# Designing a minibinder for a Tim44-like domain

Our target was a Tim44-like domain-containing protein from Thomasclavelia.

Target sequence: MVEKEIVEEIKKYDANFSKIEFKRWCGEVLKILQEAWSKKDLETLKYYEVERLYLLHEEQLKAMQKNKIINVTKDMEINEIKIIDYNRMPDCEIFKVIISVSLIDYYQKENSMMILSGSLNQRVNADYKLEIVRDKDFLTDWLVDKSTMVCPNCGAVINLLQQKKCAYCDSVFITMDTSYKIMSLEI

Starting binder: EDLFTREEAKELMKVIFSREGSKLKFKESKVKEGDKEYEVEKVVTENKKGKITNEMLIKVKELN

The two are predicted to dock like this:
Amino acid sequence: MVEKEIVEEIKKYDANFSKIEFKRWCGEVLKILQEAWSKKDLETLKYYEVERLYLLHEEQLKAMQKNKIINVTKDMEINEIKIIDYNRMPDCEIFKVIISVSLIDYYQKENSMMILSGSLNQRVNADYKLEIVRDKDFLTDWLVDKSTMVCPNCGAVINLLQQKKCAYCDSVFITMDTSYKIMSLEI
Amino acid sequence: EDLFTREEAKELMKVIFSREGSKLKFKESKVKEGDKEYEVEKVVTENKKGKITNEMLIKVKELN
């Protein structure tokens, strides 16, 4: 199926689904996850990922921490996001996307200039394949999908168009009020 | 200098870059940086077609 047909299929079950907003979420979350990976920020990974993926990433990051290895990713530019598949399961919906990016991506030793893998100054192109899951029967609520929301951590009113963090408590959050989680992430 | 033993490198490659069907190999090469030459050892994963999918530096020694 081509993307247009996939989006029309999604809209049969969720009339308020927006391709533009969904792709915006995908791009923002990919950048958030890459930064969390670089910082070994397990709480952020746990927030966005299903348990199985989180446990895999936790194991990988613990091994990197034990061996004092950092993956540094910088200047990620998203070139294209394509929705390539949509499947309804008994209890969830699964969305498959490819995100084509360019970025600086390398591995180094902590507290060292030594590059173990990659390059600190040559950009690479990468295609990330994501599977994204949502609870069945969740519908896009465009009344909640406004420019503002209430911060789930502190209750402050947040301007979703201008900020990635709550101005009061510095919590990082999603710009779209949905229950999407990352089920798999593959390069 | 020795950054990782071969045993450590095997463990790391399995955990960090785990891919089904990949084959682990250790490769030595010489690399120039400016006026200096280095002997390096890397651990790599290869797919079934022999293409390198991931690599990591495990040893580097400056040559005269």
């Amino acid at each position: 199926m081509v993307e247009k047909e996939i989006v029309e299929e999604i809209k049969k079950y969720d009339a308020n689904f927006s391709k533009i907003e969904f792709k915006r979420w995908c791009g923002e979350v990919l950048k958030i996850l890459q930064e969390a990976w670089s910082k070994k920020d397990l709480e952020t990974l746990k927030y966005y990922e299903v348990e199985r993926l989180y446990l895999l990433h936790e194991e990988q990051l613990k091994a990197m921490q034990k061996n004092k290895i950092i993956n540094v990713t910088k200047d990620m530019e998203i070139n294209e996001i394509k929705i390539i598949d949509y499947n309804r399961m008994p209890d969830c919906e699964i969305f498959k996307v490819i995100i084509s990016v360019s970025l600086i991506d390398y591995y180094q030793k902590e507290n060292s200039m030594m590059i173990l893998s990659g390059s600190l100054n040559q950009r690479v192109n990468a295609d990330y394949k994501l599977e994204i899951v949502r609870d069945k029967d969740f519908l896009t609520d465009w009344l909640v999908d406004k420019s503002t929301m209430v911060c789930p951590n502190c209750g402050a009113v947040i301007n979703l168009l201008q900020q990635k963090k709550c101005a009061y408590c510095d919590s990082v959050f999603i710009t779209m009020d949905t229950s999407y989680k990352i089920m798999s992430l593959e390069i | 200098e020795d950054l990782f033993t071969r045993e450590e490198a095997k463990e790391l490659m399995k955990v960090i870059f785990s891919r089904e069907g990949s084959k682990l190999k250790f490769k030595e090469s010489k690399v120039k940086e400016g006026d200096k030459e280095y002997e390096v050892e890397k651990v790599v994963t290869e797919n079934k077609k022999g293409k390198i999918t991931n690599e990591m530096l495990i040893k580097v020694k400056e040559l005269n």

Every structure and binding outcome here was estimated by computation, and none has been measured.

## The binder's helix

Step 1 made two replacements in the binder, Leu12Tyr in its helix and Val60Leu in its third strand. The starting design had no reliable placement on the target, so neither old residue had contacts we could name. Our model estimated that the pair diminished binding. The variant could not be placed reliably either, which left the loss unexplained, and we kept the starting design.

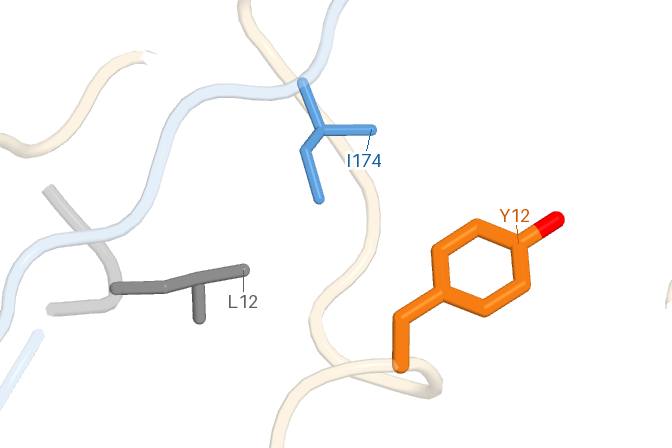
Leu12Tyr near target Ile174, with the old binder laid onto the new pose, the old side chain gray, the new one orange and the target blue. Dashes in these pictures mark polar contacts in a single prediction; a bond that most other predictions lack is treated as absent in the text.

Step 2 brought Glu11Tyr and Val15Leu to the helix and Arg19Lys to the following loop, again with no known contacts beforehand. With these swapped in, the binder ended up far stronger in the prediction, and all three were carried forward. Now we had an interface to look at. Binder Leu15 lay against target Glu59 and Gln60, with a hydrogen bond from its backbone to Gln60. Lys19 hydrogen-bonded to the target's backbone at Ile187, and Tyr11 grazed target Ala63. Leucine reaches farther than valine and favors a helix more, which may have helped, but the three replacements shared the credit.

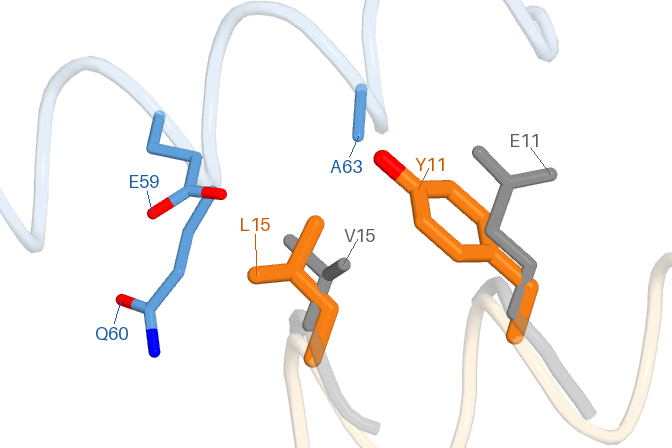
Val15Leu and Glu11Tyr with target Glu59, Gln60 and Ala63.

Step 3 combined Glu1His, Tyr11Lys and Leu12Trp. Glu1 and Tyr11 had only brushed target Met114 and Ala63, respectively, while Leu12 had rested on target Asn67 and Ile69. So, this variant versus the best design so far: it was predicted to bind far more weakly. It lost its defined position on the target. Tryptophan may have been too bulky for the leucine's place, though it was not tested alone.

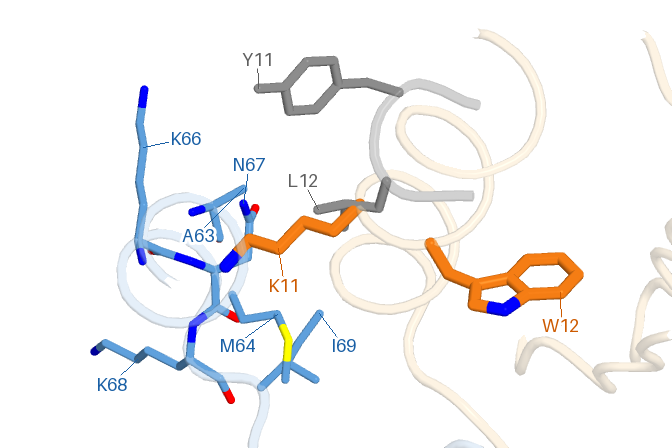
Leu12Trp and Tyr11Lys laid onto the earlier design's pose, near target Ala63, Asn67 and Ile69.

Step 4 changed that same leucine by itself, with Leu12Met. The calculation indicated that binding fell. Methionine kept target Asn67 and picked up Ala63 and Met64, but it gave up Ile69. Notice that touching more residues did not help. Perhaps the branched leucine bridged the target's helix and the strand carrying Ile69 better than a flexible, unbranched chain could.

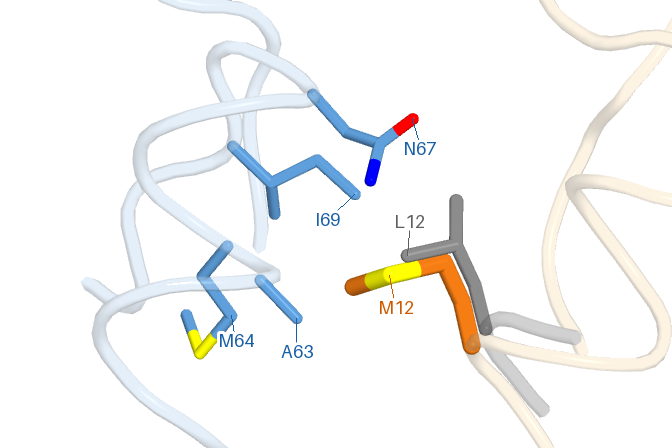
Leu12Met with target Ala63, Met64, Asn67 and Ile69.

Step 5 introduced three methionines: Leu3Met, Leu12Met and Leu15Met. On the target, the loop residue Leu3 had covered Met114, Leu12 had met Asn67 and Ile69, and Leu15 had met Glu59 and Gln60. The swap left us with a much weaker predicted binder. No dependable arrangement emerged. All three positions stayed hydrophobic, so I would infer that side-chain shape mattered too.

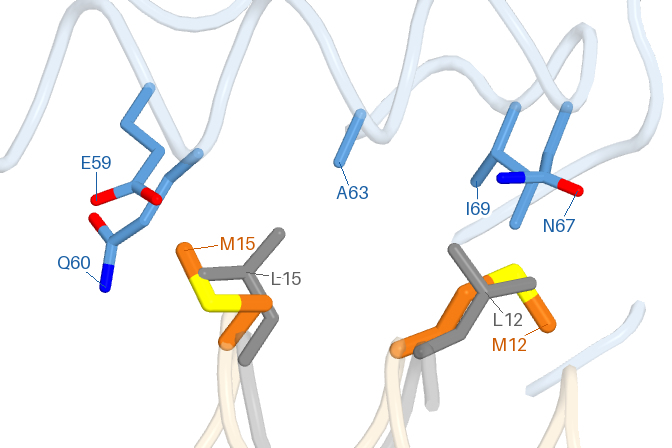
Leu15Met and Leu12Met with target Glu59, Gln60, Ala63, Asn67 and Ile69.

## Where loops, helix and strand met the target

Step 6 altered the loops on either side of the binder's helix, with Phe4Ala and Lys19Asn. Phe4 had leaned on target Ile69 and Leu116, and Lys19 had reached the backbone of target Ile187. Against the best design so far, the variant's computed binding was far weaker. The model could no longer settle on a complex. Alanine probably left a hydrophobic patch uncovered, and asparagine may have been too short for the hydrogen bond.

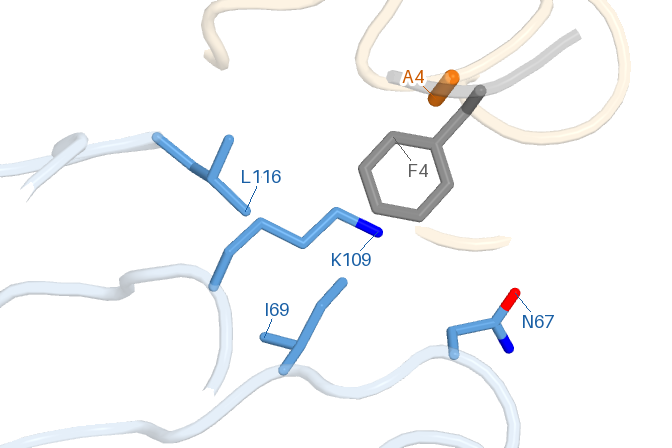
Phe4Ala with target Asn67, Ile69, Lys109 and Leu116.

Step 7 paired Leu15Arg with Leu57Ala. Leu15 had sat against target Glu59 and Gln60. Leu57, in the third strand, had contacted target Met114 and Leu116 and shared a backbone-to-backbone hydrogen bond with Leu116. Our model estimated that these replacements sharply reduced binding. You might have expected arginine to pair with Glu59, but there was no trustworthy pose to show it. Losing two hydrophobic side chains plausibly outweighed any such attraction.

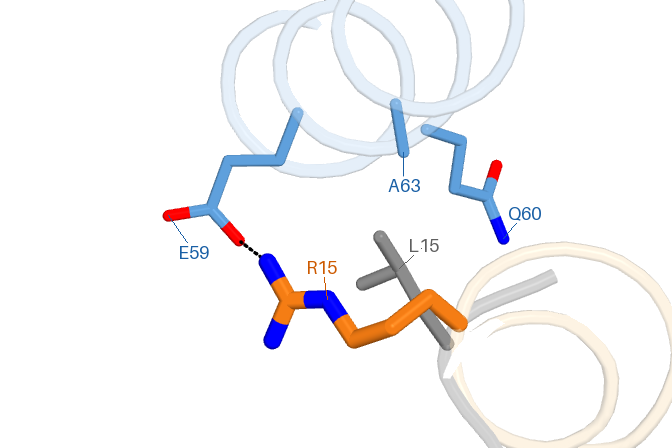
Leu15Arg with target Glu59, Gln60 and Ala63.

Step 8 was a single replacement in the helix, Ile16His, where isoleucine had pressed against target Met64. With histidine in, the binder came out far weaker in the model. It had no clear docking position. A polar ring was probably a poor partner for the nonpolar methionine side chain.

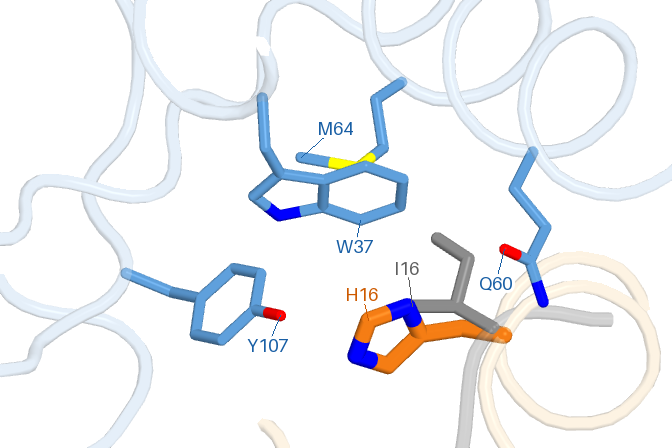
Ile16His laid onto the earlier design's pose, with target Trp37, Gln60, Met64 and Tyr107.

Step 9 tried Leu12Thr and Ile16Phe, changing the leucine on target Asn67 and Ile69 and the isoleucine on target Met64. And how did it compare with the best design so far? Predicted binding was much weaker. Its placement was uncertain, so I can only suggest that threonine was too short and polar, phenylalanine too large, or both.

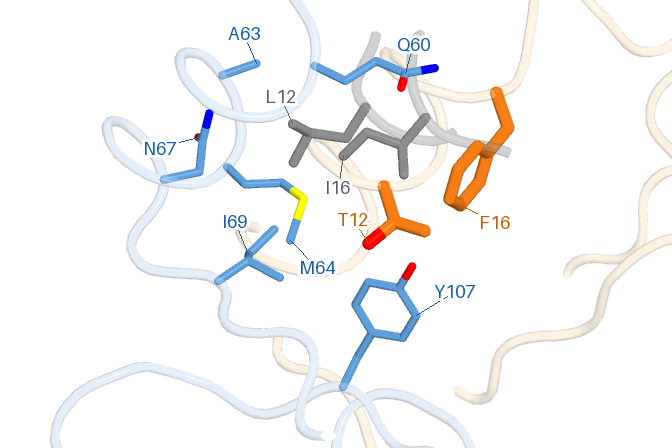
Leu12Thr and Ile16Phe laid onto the earlier design's pose, near target Met64, Asn67, Ile69 and Tyr107.

Step 10 made Leu3Tyr in the opening loop and Met56Ala in the third strand. Leu3 had lain on target Met114, while Met56 had just skimmed target Leu116. By the model's estimate, binding dropped steeply. No convincing complex remained. Either replacement could have disturbed the fit against that hydrophobic target loop.

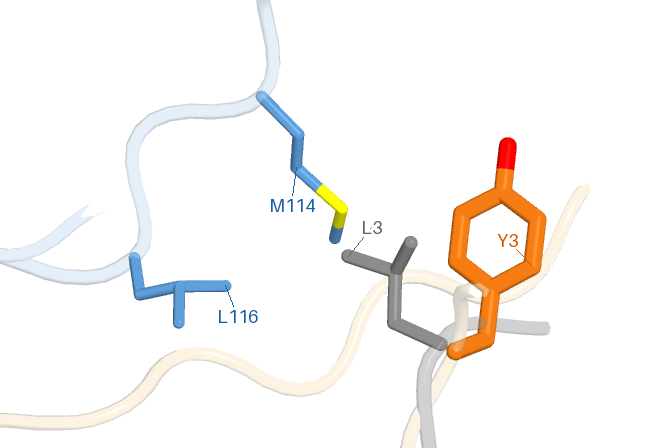
Leu3Tyr with target Met114 and Leu116.

Step 11 returned to the isoleucine on target Met64, with Ile16Leu alone. That swap gave a stronger predicted binder, which became the best design so far. Leu16 kept Met64 and also reached target Gln60. The two side chains have the same atoms, but leucine branches one carbon farther out. That likely fitted the target's helix better, and it may also have steadied the binder's own.

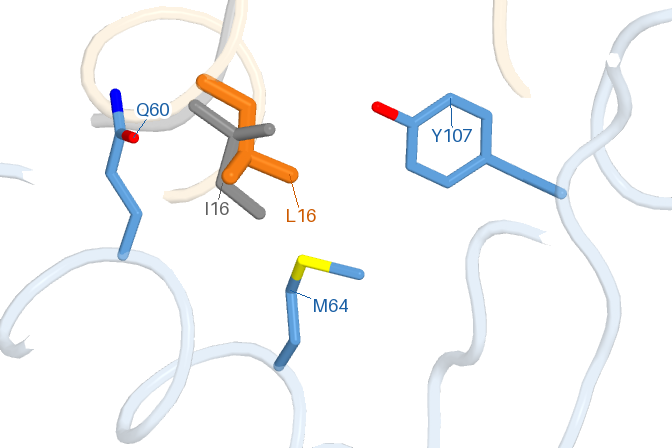
Ile16Leu with target Gln60, Met64 and Tyr107.

## The third strand and the periphery

Step 12 brought Asp2Glu and Ser22Glu in loops, and Met56Leu and Val60Lys in the third strand. Of the old residues, only Met56 had a consistent contact, a light one with target Leu116. Set beside the best design so far, the variant was predicted to bind tighter, and we kept all four. Leu56 still brushed Leu116, Lys60 now grazed target Met114, and neither glutamate found a lasting partner. Such small contact changes did not explain the gain.

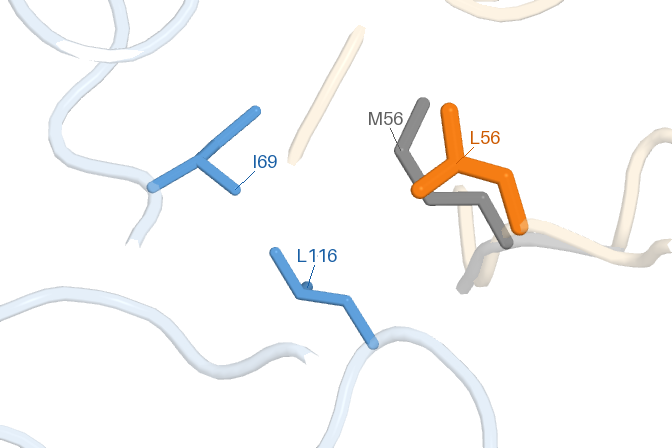
Met56Leu with target Ile69 and Leu116.

Step 13 combined Glu1Leu, Leu16Ile, Leu57Val and Lys60Arg. By then Glu1 had no persistent contact. Leu16 had engaged target Gln60 and Met64, Leu57 had spanned target Met114 and Leu116, and Lys60 had grazed Met114. Our model estimated that the set weakened binding. Arg60 settled against Met114 and Leu1 brushed it, but Val57 lost it while keeping its packing and hydrogen bond with Leu116. Ile16 lost Gln60, and even the unchanged Leu12 let go of target Ile69. Undoing step 11 probably contributed, as may valine's shorter reach.

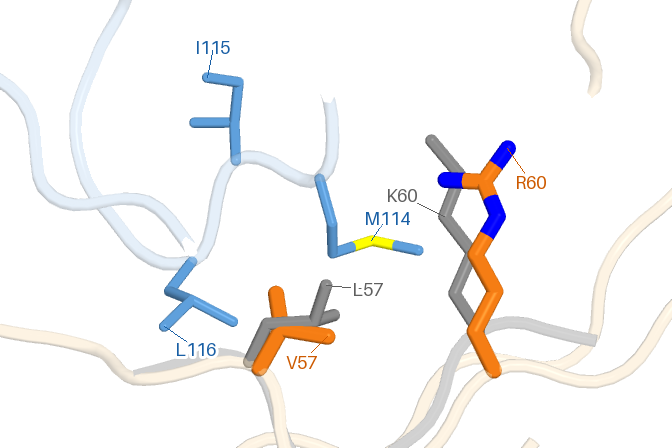
Leu57Val and Lys60Arg with target Met114, Ile115 and Leu116.

Step 14 made Ala9Gly and Lys10Glu, at two helix positions with no regular target contact. With both swapped in, the binder ended up stronger by our estimate, and both were carried forward. Neither new residue made a consistent contact, and glycine usually destabilizes a helix, so I have no structural explanation to offer.

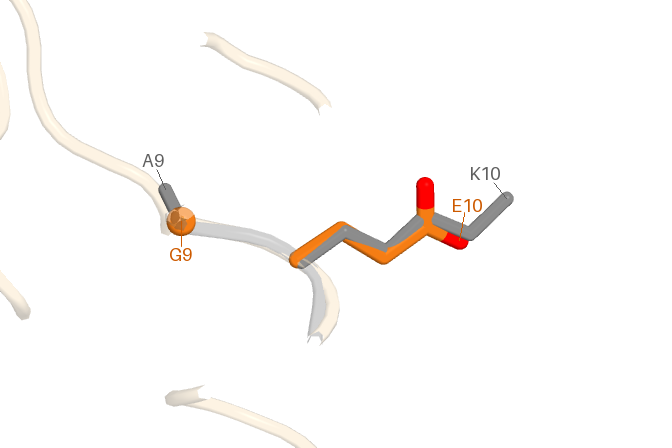
Ala9Gly and Lys10Glu, with no target residue close enough to be drawn.

## Around target Ile69, Tyr107 and Leu116

Step 15 introduced Phe4Met, Tyr11Asn, Phe17Leu and Leu56Val. At this stage Phe4 lay against target Asn67, Ile69 and Leu116, and Tyr11 skimmed target Ala63. Phe17, in the helix, met target Tyr107, and Leu56 now rested on Leu116. So, this variant versus the best design so far: its modelled binding was far weaker. It could not be placed with confidence. Removing three aromatic rings probably cost too much packing surface, though no single replacement could be blamed.

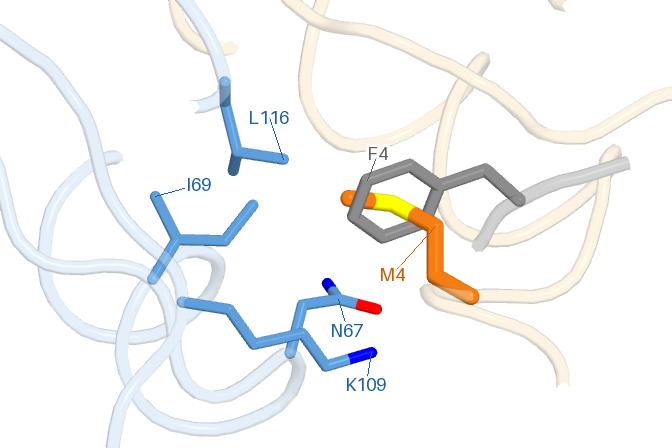
Phe4Met with target Asn67, Ile69, Lys109 and Leu116.

Step 16 made Phe4Asn, Leu12Phe, Phe17Ile and Leu56Phe. On the target, Phe4 and Leu12 had shared Asn67 and Ile69, Phe4 and Leu56 had shared Leu116, and Phe17 had touched Tyr107. The model estimated a large loss of binding. Again it found no reliable pose. New rings at positions 12 and 56 apparently could not make up for those removed, and may themselves have crowded the interface.

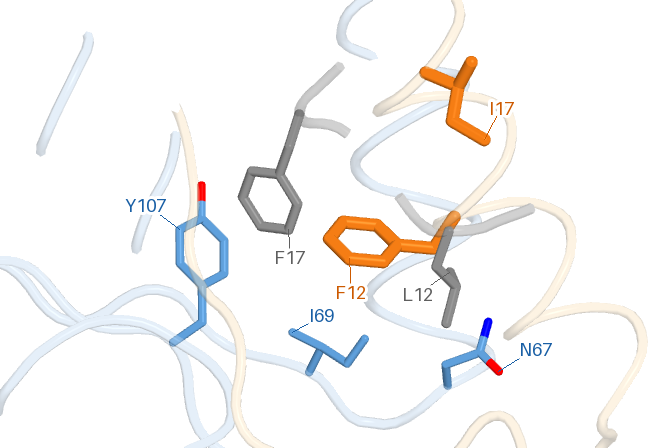
Leu12Phe and Phe17Ile laid onto the earlier design's pose, with target Asn67, Ile69 and Tyr107.

## The whole interface

The best design overall came from step 14 and was predicted to bind far more strongly than the start, with a confidently modelled interface. It carried Asp2Glu, Ala9Gly, Lys10Glu, Glu11Tyr, Val15Leu, Ile16Leu, Arg19Lys, Ser22Glu, Met56Leu and Val60Lys.

Final binder: EELFTREEGEYLMKLLFSKEGEKLKFKESKVKEGDKEYEVEKVVTENKKGKITNELLIKKKELN

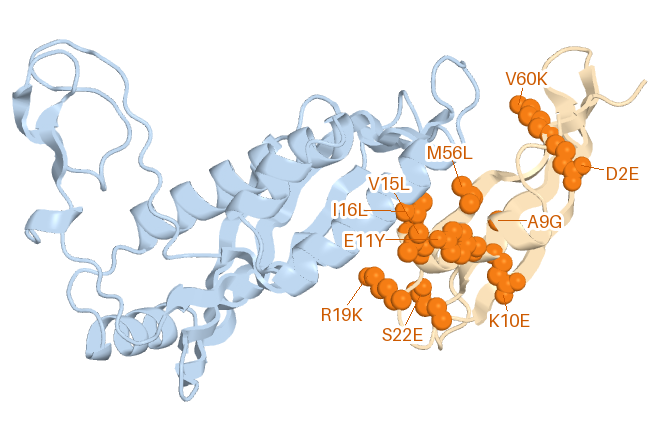
The final complex, with the target pale blue, the binder pale orange and side chains that differ from the start as orange spheres.

So what did this target want? The predictions favored leucines on the binder's helix: Leu12 on target Asn67 and Ile69, Leu15 on Glu59 and Gln60, and Leu16 on Gln60 and Met64. They also favored hydrophobic cover for the target loop bearing Met114 and Leu116, supplied by binder Leu3, Phe4, Leu56 and Leu57, and an aromatic Phe17 against target Tyr107. Hydrogen bonds completed the fit, from Lys19 to the backbone of target Ile187, and from the binder's backbone at Leu15, Glu55 and Leu57 to target Gln60, Ser117 and Leu116, respectively.

The clearest things to avoid, on these predictions, were methionine at binder position 12 and histidine at 16, where even isoleucine trailed leucine. Rings at 12, loss of the phenylalanines at 4 and 17, and shorter side chains at 57 were also disfavored, but only in combination with other replacements, so I would hold those lessons more loosely.